The target is an ArsR-type helix-turn-helix domain protein from the bacterium Roseibium. The site in question spans a helical surface and the strands and loop beside it.

Target sequence: MIGQTDPQPDACDVRPNSFEDLARVYRALGHPARLAILDNLANRSQACCGDIVRCLPLAQSTVSQHLNVLKEAGLLECRVEGRSCHYRINLSVLRQAVGASHDYLSAVSAAPDIPLVECLDQTGSDTGLIPAKETAFD

The starting design was a three-helix minibinder of 78 residues: SSNEEKAKEAFAEAAEDVIEEFKDELSEKQLEEVEEALEEMAEDYAEAFAEDEDIDEDILEIFLDFAYWEIEQILEEN

A model of the two together, with the target as the first chain:
């Protein structure tokens, strides 16, 4: 009954646009180096590229590859100040992603644990107990 | 060959542009150090991005940011 306590999910179906945007964020976050970069930046107002590379056991060009992935996903922004770029987390984008991830994971994790029974095991004796809450098709 | 050669050209051109920007701010010794550092950097990036089909402007911006940082380190040593 957990999935029925709150009709707060809008009448809008879980449609491709919200899944595609969420999946894009998960792909960007799906690497330990990129999580480490974000964790490092979370304790600062901003960081130059030198500060980021010094905190990671990675080659500079490898850090640059990870910075590019995060920047392309919109999770990092660069504020140019003179000739320096100061990287910081795009908190607006990140908070939006936190909300979307929370809503999605909460919904799928609230699925009821319904025992399965055989649906068609003999003629004329289909009792009709179906796993009604199995919604994950990926 | 093809993608790595293109990447090498892109990073080398970006390095040359940065060096030209700083030319009047660097001594002859500093200029030599910058040229050596950025040439090595361009080669490292060409290897790192050799599997990419093209080097887009976002990658070049990050390369330039590190190039400026390298030059700042050399300037601060003197």

In the starting model, the binder's third helix laid I62, D65, F66 and W69 across a patch that included the target's C49, V53, L67 and Y87. Its second helix met the target's S61, S64 and Q65, while its first reached R83 in a target loop.

Nothing was measured in a lab: the structures were computed, and each effect was judged by how a prediction model rated the interface. Every mutant was made from, and compared with, the best design so far, called the incumbent.

The first mutant, E21Q/F66R/E72T, was a far poorer predicted binder than the starting design. The binder's E21 had formed a salt bridge with target R83, F66 had rested on target C49, V53, Q60 and L67, and binder E72 had only grazed target S84. The mutant could not be placed reliably. Pushing a charged arginine into a largely nonpolar patch is a plausible cause, though the three changes cannot be separated.

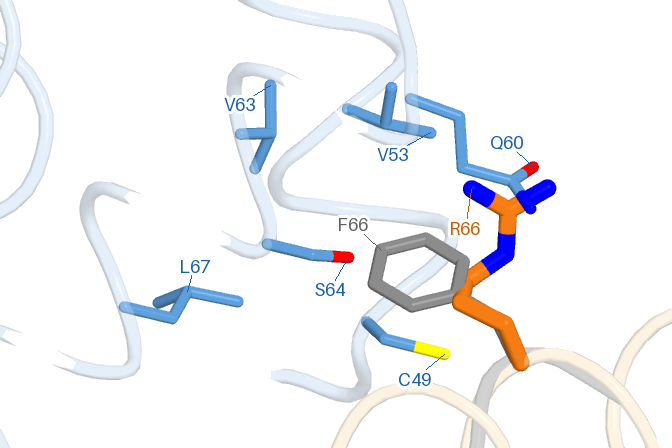
F66R laid onto the earlier design's pose, with the old side chain gray, the new one orange, and target residues including C49, V53, Q60 and L67 blue. Throughout, dashed lines are the polar contacts of just the one model drawn; the text counts only contacts that most of the models share.

With E25D/F49Y/E61R, predicted affinity fell sharply, and no dependable binding arrangement emerged. In the incumbent, E25 and E61 had paired with the target's R83 and K71, and F49 had leaned on target Q65. The changes shortened one acid, added a hydroxyl to the ring and put a positive charge where an acid had faced lysine. Any of these could have contributed.

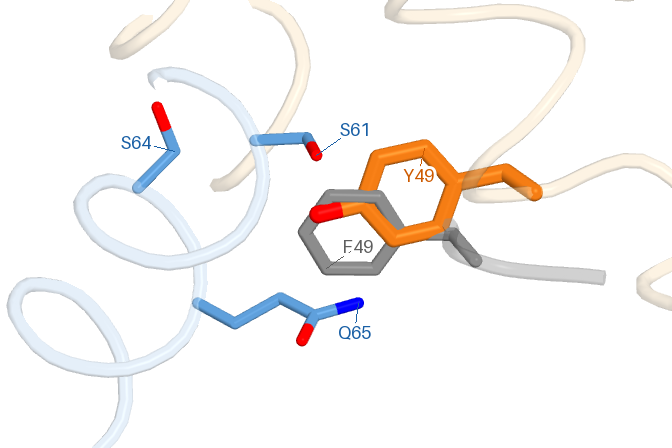
F49Y with target residues S61, S64 and Q65.

E25W underperformed in silico. The glutamate, on the binder's first helix, had made a salt bridge to target R83, whereas the tryptophan found no lasting contact with the target. An aromatic ring can stack against arginine, but here the charge pair seems to have been given up for nothing in return.

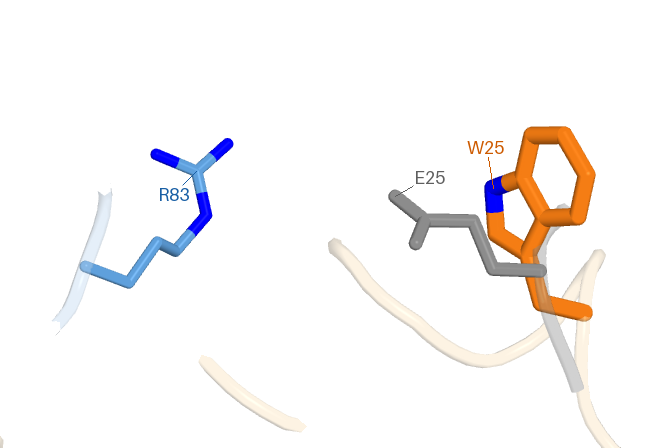
E25W with target residue R83.

A48Y, on the second helix, was expected to reduce affinity greatly. The alanine had hydrogen-bonded to target Q65 through its backbone, and with tyrosine the complex became uncertain. Since tyrosine offers the same backbone, the likelier trouble was a large ring at a spot where the two proteins sat close together.

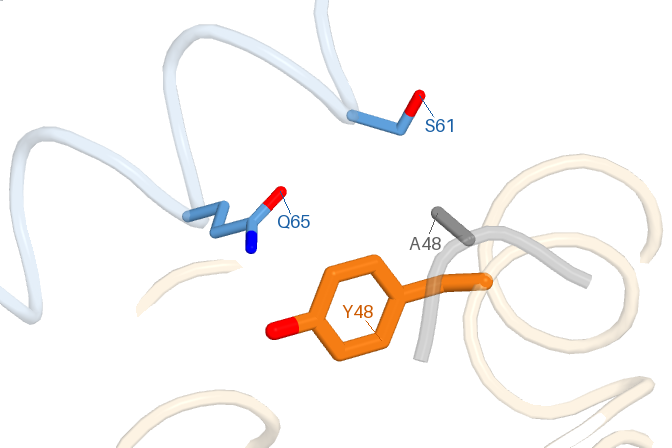
A48Y beside the target's S61 and Q65.

D58N outperformed the starting design in silico and became the incumbent. The aspartate, early in the third helix, had sat near another negative charge, the target's E72. Asparagine, similar in shape but neutral, only brushed target N68, K71 and E72. Relief of repulsion probably explains the gain, which came even as binder D65 lost a hydrogen bond to the backbone of target C85 and binder F66 lost contact with target L67.

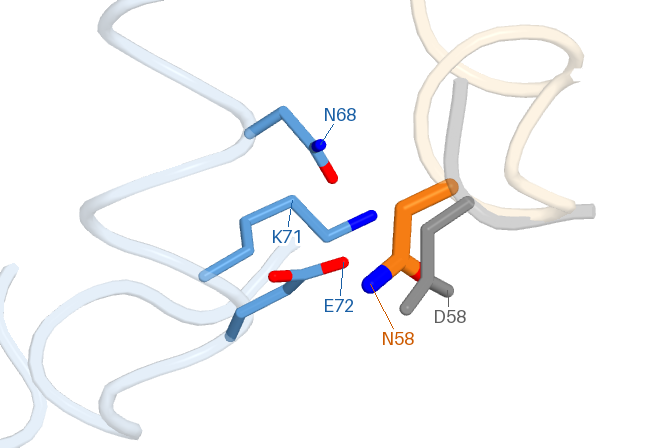
D58N with the target's N68, K71 and E72.

D65K made predicted affinity drop steeply. From the middle of the third helix, the aspartate had nestled against target C49 and C85 and hydrogen-bonded to target Y87. The lysine mutant had no trustworthy placement, suggesting that a long, positive side chain could not stand in for a short hydrogen-bond acceptor here.

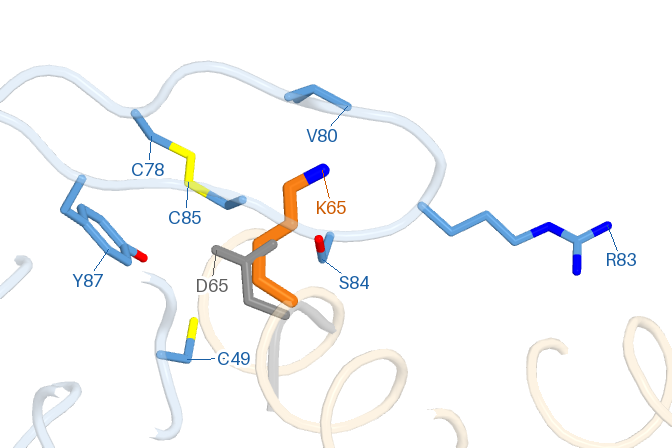
D65K among target residues including C49, C85 and Y87.

I62K was a much poorer predicted binder than the incumbent. The isoleucine, a turn away from binder D65, had fitted against the target's S64, L67 and N68. With lysine, the model could not settle on a complex. Burying a charge against leucine is costly because it must shed water without gaining a partner, which may account for the result.

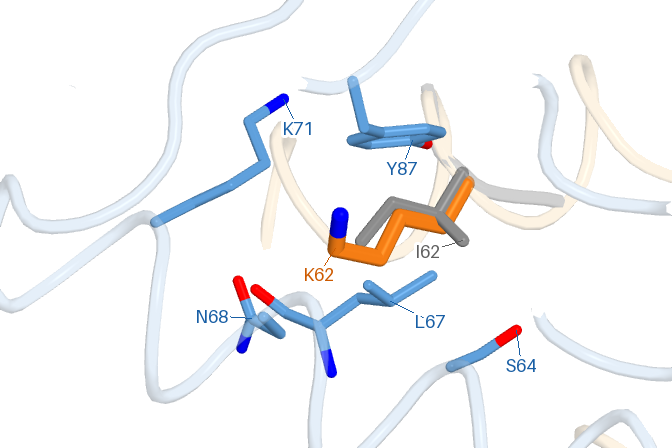
I62K laid onto the earlier design's pose, near target S64, L67, N68 and K71.

For E25R, predicted affinity decreased greatly. The salt bridge to target R83 gave way to two positive charges side by side. This fits the milder loss seen with tryptophan: removing the attraction appeared to cost something, and turning it into repulsion cost more.

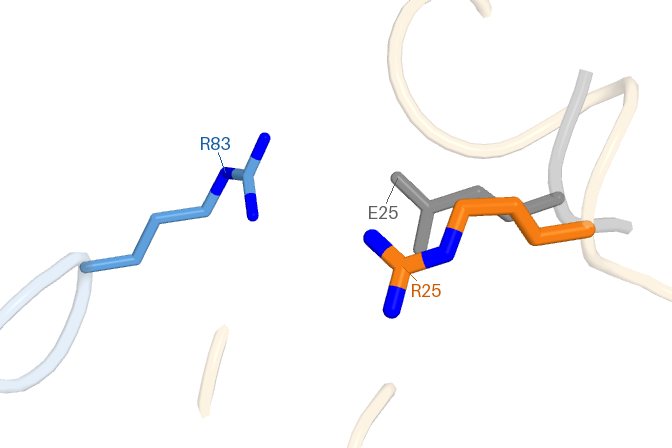
E25R with the target's R83.

I62V underperformed the incumbent in silico. Valine, one carbon smaller, still touched target S64 and L67 but no longer reached N68. New contacts appeared elsewhere, with binder Y45 hydrogen-bonding to target Q60, the backbone of binder I59 bonding to target N68, and binder D65 meeting target Y87. They did not make up the difference, so isoleucine's fuller fit seems to have mattered.

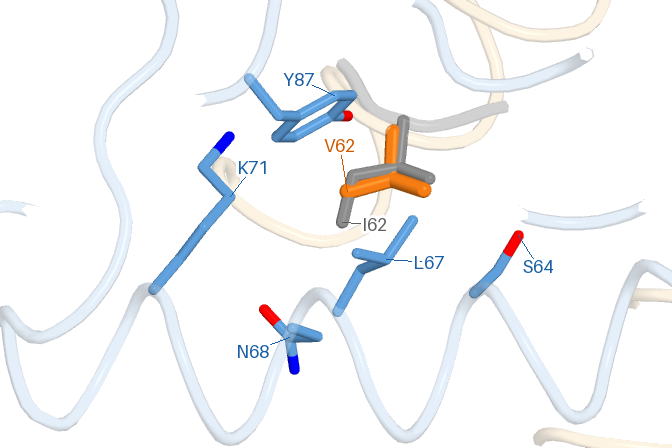
I62V with target residues including S64, L67 and N68.

With E70N, predicted affinity rose, and the change joined D58N in the incumbent. The glutamate, on the third helix, had held no consistent contact with the target. Asparagine formed a hydrogen bond to target Q60, and binder D65 regained its bond to the backbone of target C85. A short amide that can both donate and accept hydrogen bonds was probably a better match for the glutamine.

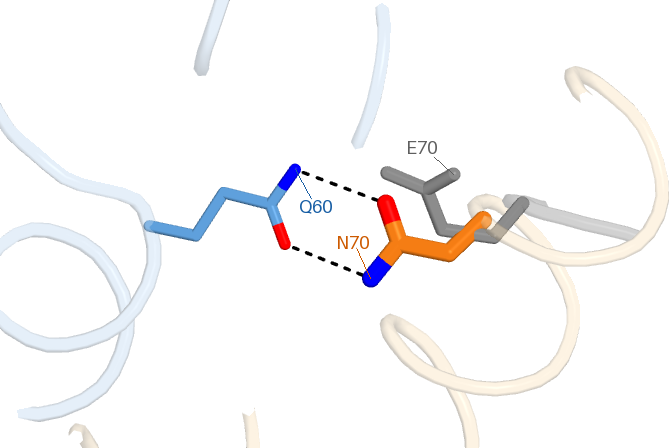
E70N with target residue Q60.

I62F/F66W/Y68W underperformed by a wide margin in silico. Binder I62 and F66 had together covered target L67 and its surroundings, while binder Y68 had lain against target R83. With all three enlarged, no reliable complex was predicted. Overcrowding of the third helix's contact face is a reasonable guess, but no single change can be blamed.

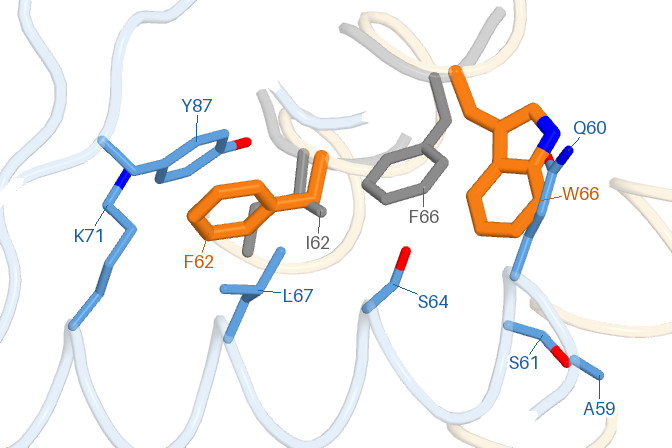
F66W and I62F laid onto the earlier design's pose, with target residues including Q60, S64, L67 and Y87.

F22Y/D56S/E61M was a better predicted binder, and all three changes were carried forward. On the first helix, Y22 kept the ring's contact with target R83 and added a hydrogen bond to it. In a binder loop, S56 removed a negative charge near target E72 and made only glancing contact. On the third helix, M61 traded the salt bridge with target K71 for packing against K71 and C78, while binder N58 gained a hydrogen bond to that lysine. Each change is chemically plausible, but their individual shares are unknown.

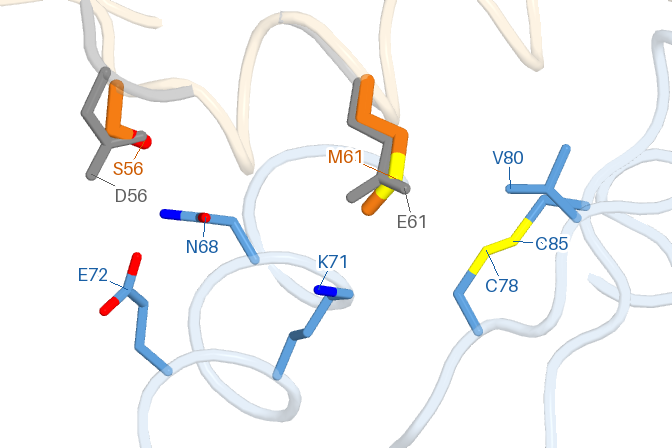
E61M and D56S with target residues including N68, K71, E72 and C78.

F49Y, this time alone, was expected to reduce affinity substantially. The second-helix phenylalanine had lain against target S64 and Q65. Tyrosine stayed on Q65 and hydrogen-bonded to its backbone but lost S64, and binder E21 stopped packing against target R83. Accommodating the hydroxyl may have shifted the binder, though these modest differences do not fully explain so large a loss.

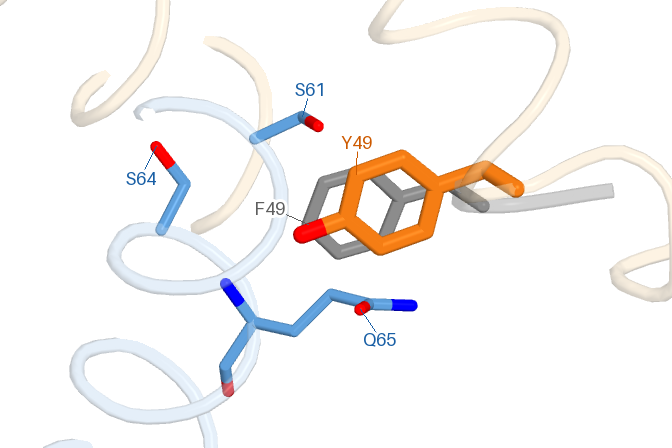
F49Y beside the target's S61, S64 and Q65.

W69F left predicted affinity about the same, so the incumbent kept its tryptophan. That third-helix side chain had covered target C49, G50 and V53, and phenylalanine retained C49 and G50. Glycine leaves the backbone exposed for a flat ring to lie on, and the smaller ring apparently served about as well.

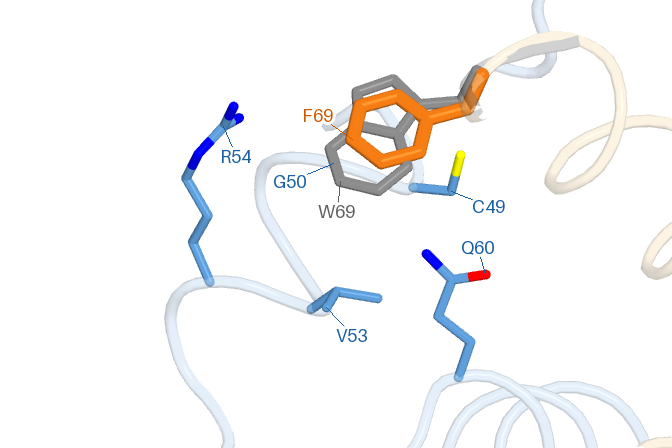
W69F with target residues including C49, G50 and V53.

W69E, at the same position, gave a far poorer predicted binder. Glutamate still touched target C49 and hydrogen-bonded to the backbone of G50, but the packing over G50 and V53 was gone. Binder N58 also lost a hydrogen bond to target E72, and binder M61 came away from target C78. Taken with the phenylalanine result, this suggests that nonpolar cover mattered more here than a polar bond.

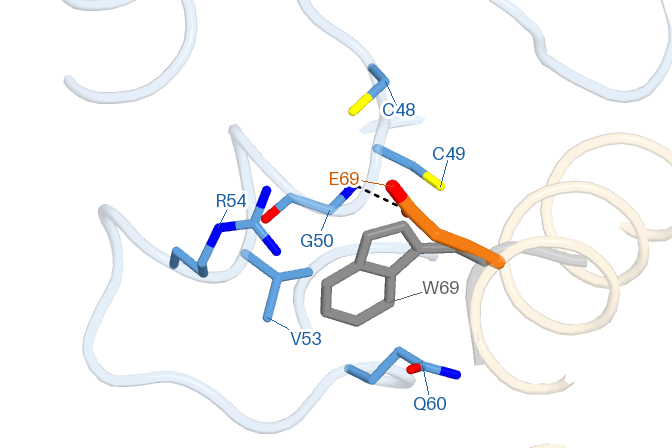
W69E near the target's C49, G50, V53 and R54.

With A48D, predicted affinity fell a long way. Aspartate preserved alanine's packing and backbone hydrogen bond with target Q65, and it also touched and hydrogen-bonded to target S61. Elsewhere, binder W69 picked up target Q60, while binder F49 lost target S64. The contacts alone do not explain the drop. As tyrosine had also fared badly, the position may have little room, and partly burying a charge could have added to the cost.

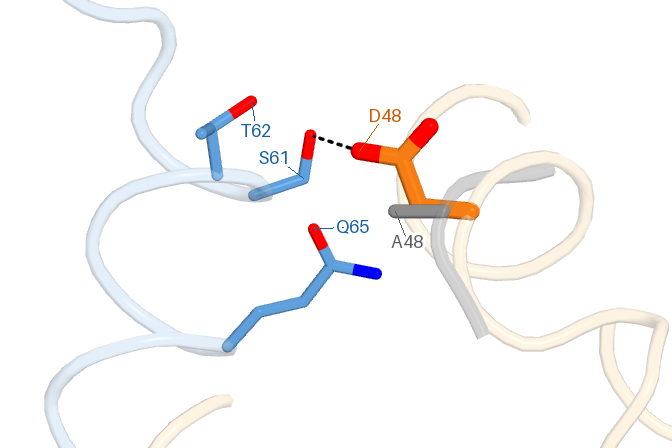
A48D with the target's S61, T62 and Q65.

The best design overall carried F22Y/D56S/D58N/E61M/E70N. It far outperformed the starting design in silico, and its interface was predicted with confidence.

Final sequence: SSNEEKAKEAFAEAAEDVIEEYKDELSEKQLEEVEEALEEMAEDYAEAFAEDEDISENILMIFLDFAYWNIEQILEEN

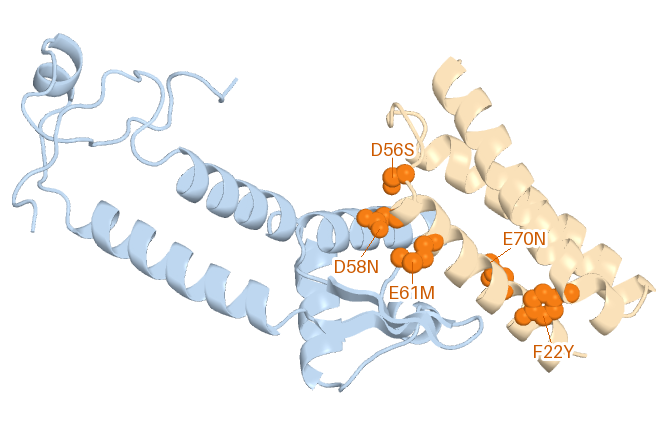
The whole final complex, with the target pale blue, the binder pale orange and the side chains that differ from the start as orange spheres.

Against this target, the predictions favored a binder anchored by its third helix. That meant isoleucine at position 62 against target S64, L67 and N68, aspartate at 65 bonding to target C85 and Y87, and an aromatic ring at 69 over target C49 and G50. Binder F66 filled the nonpolar patch around target V53, V63 and L67, although it was never changed alone. On the second helix, where Y45 hydrogen-bonded to target S64, the preference was for a small alanine at 48 and phenylalanine at 49.

Around that core, the predictions favored an acid at binder position 25 facing target R83, which binder E21, Y22 and Y68 also contacted. They preferred neutral amides to acids at 58, near target K71 and E72, and at 70, near target Q60. Binder Y22, S56 and M61 were supported only as a set. The things to avoid, by the same predictions, were like charges next to target R83 or E72, charged replacements at binder positions 48, 62 and 69, a charge reversal at 65, a smaller side chain at 62, bulk at 48 and a hydroxyl at 49. At positions 48, 49 and 69, even a new hydrogen bond did not offset the predicted cost of the change.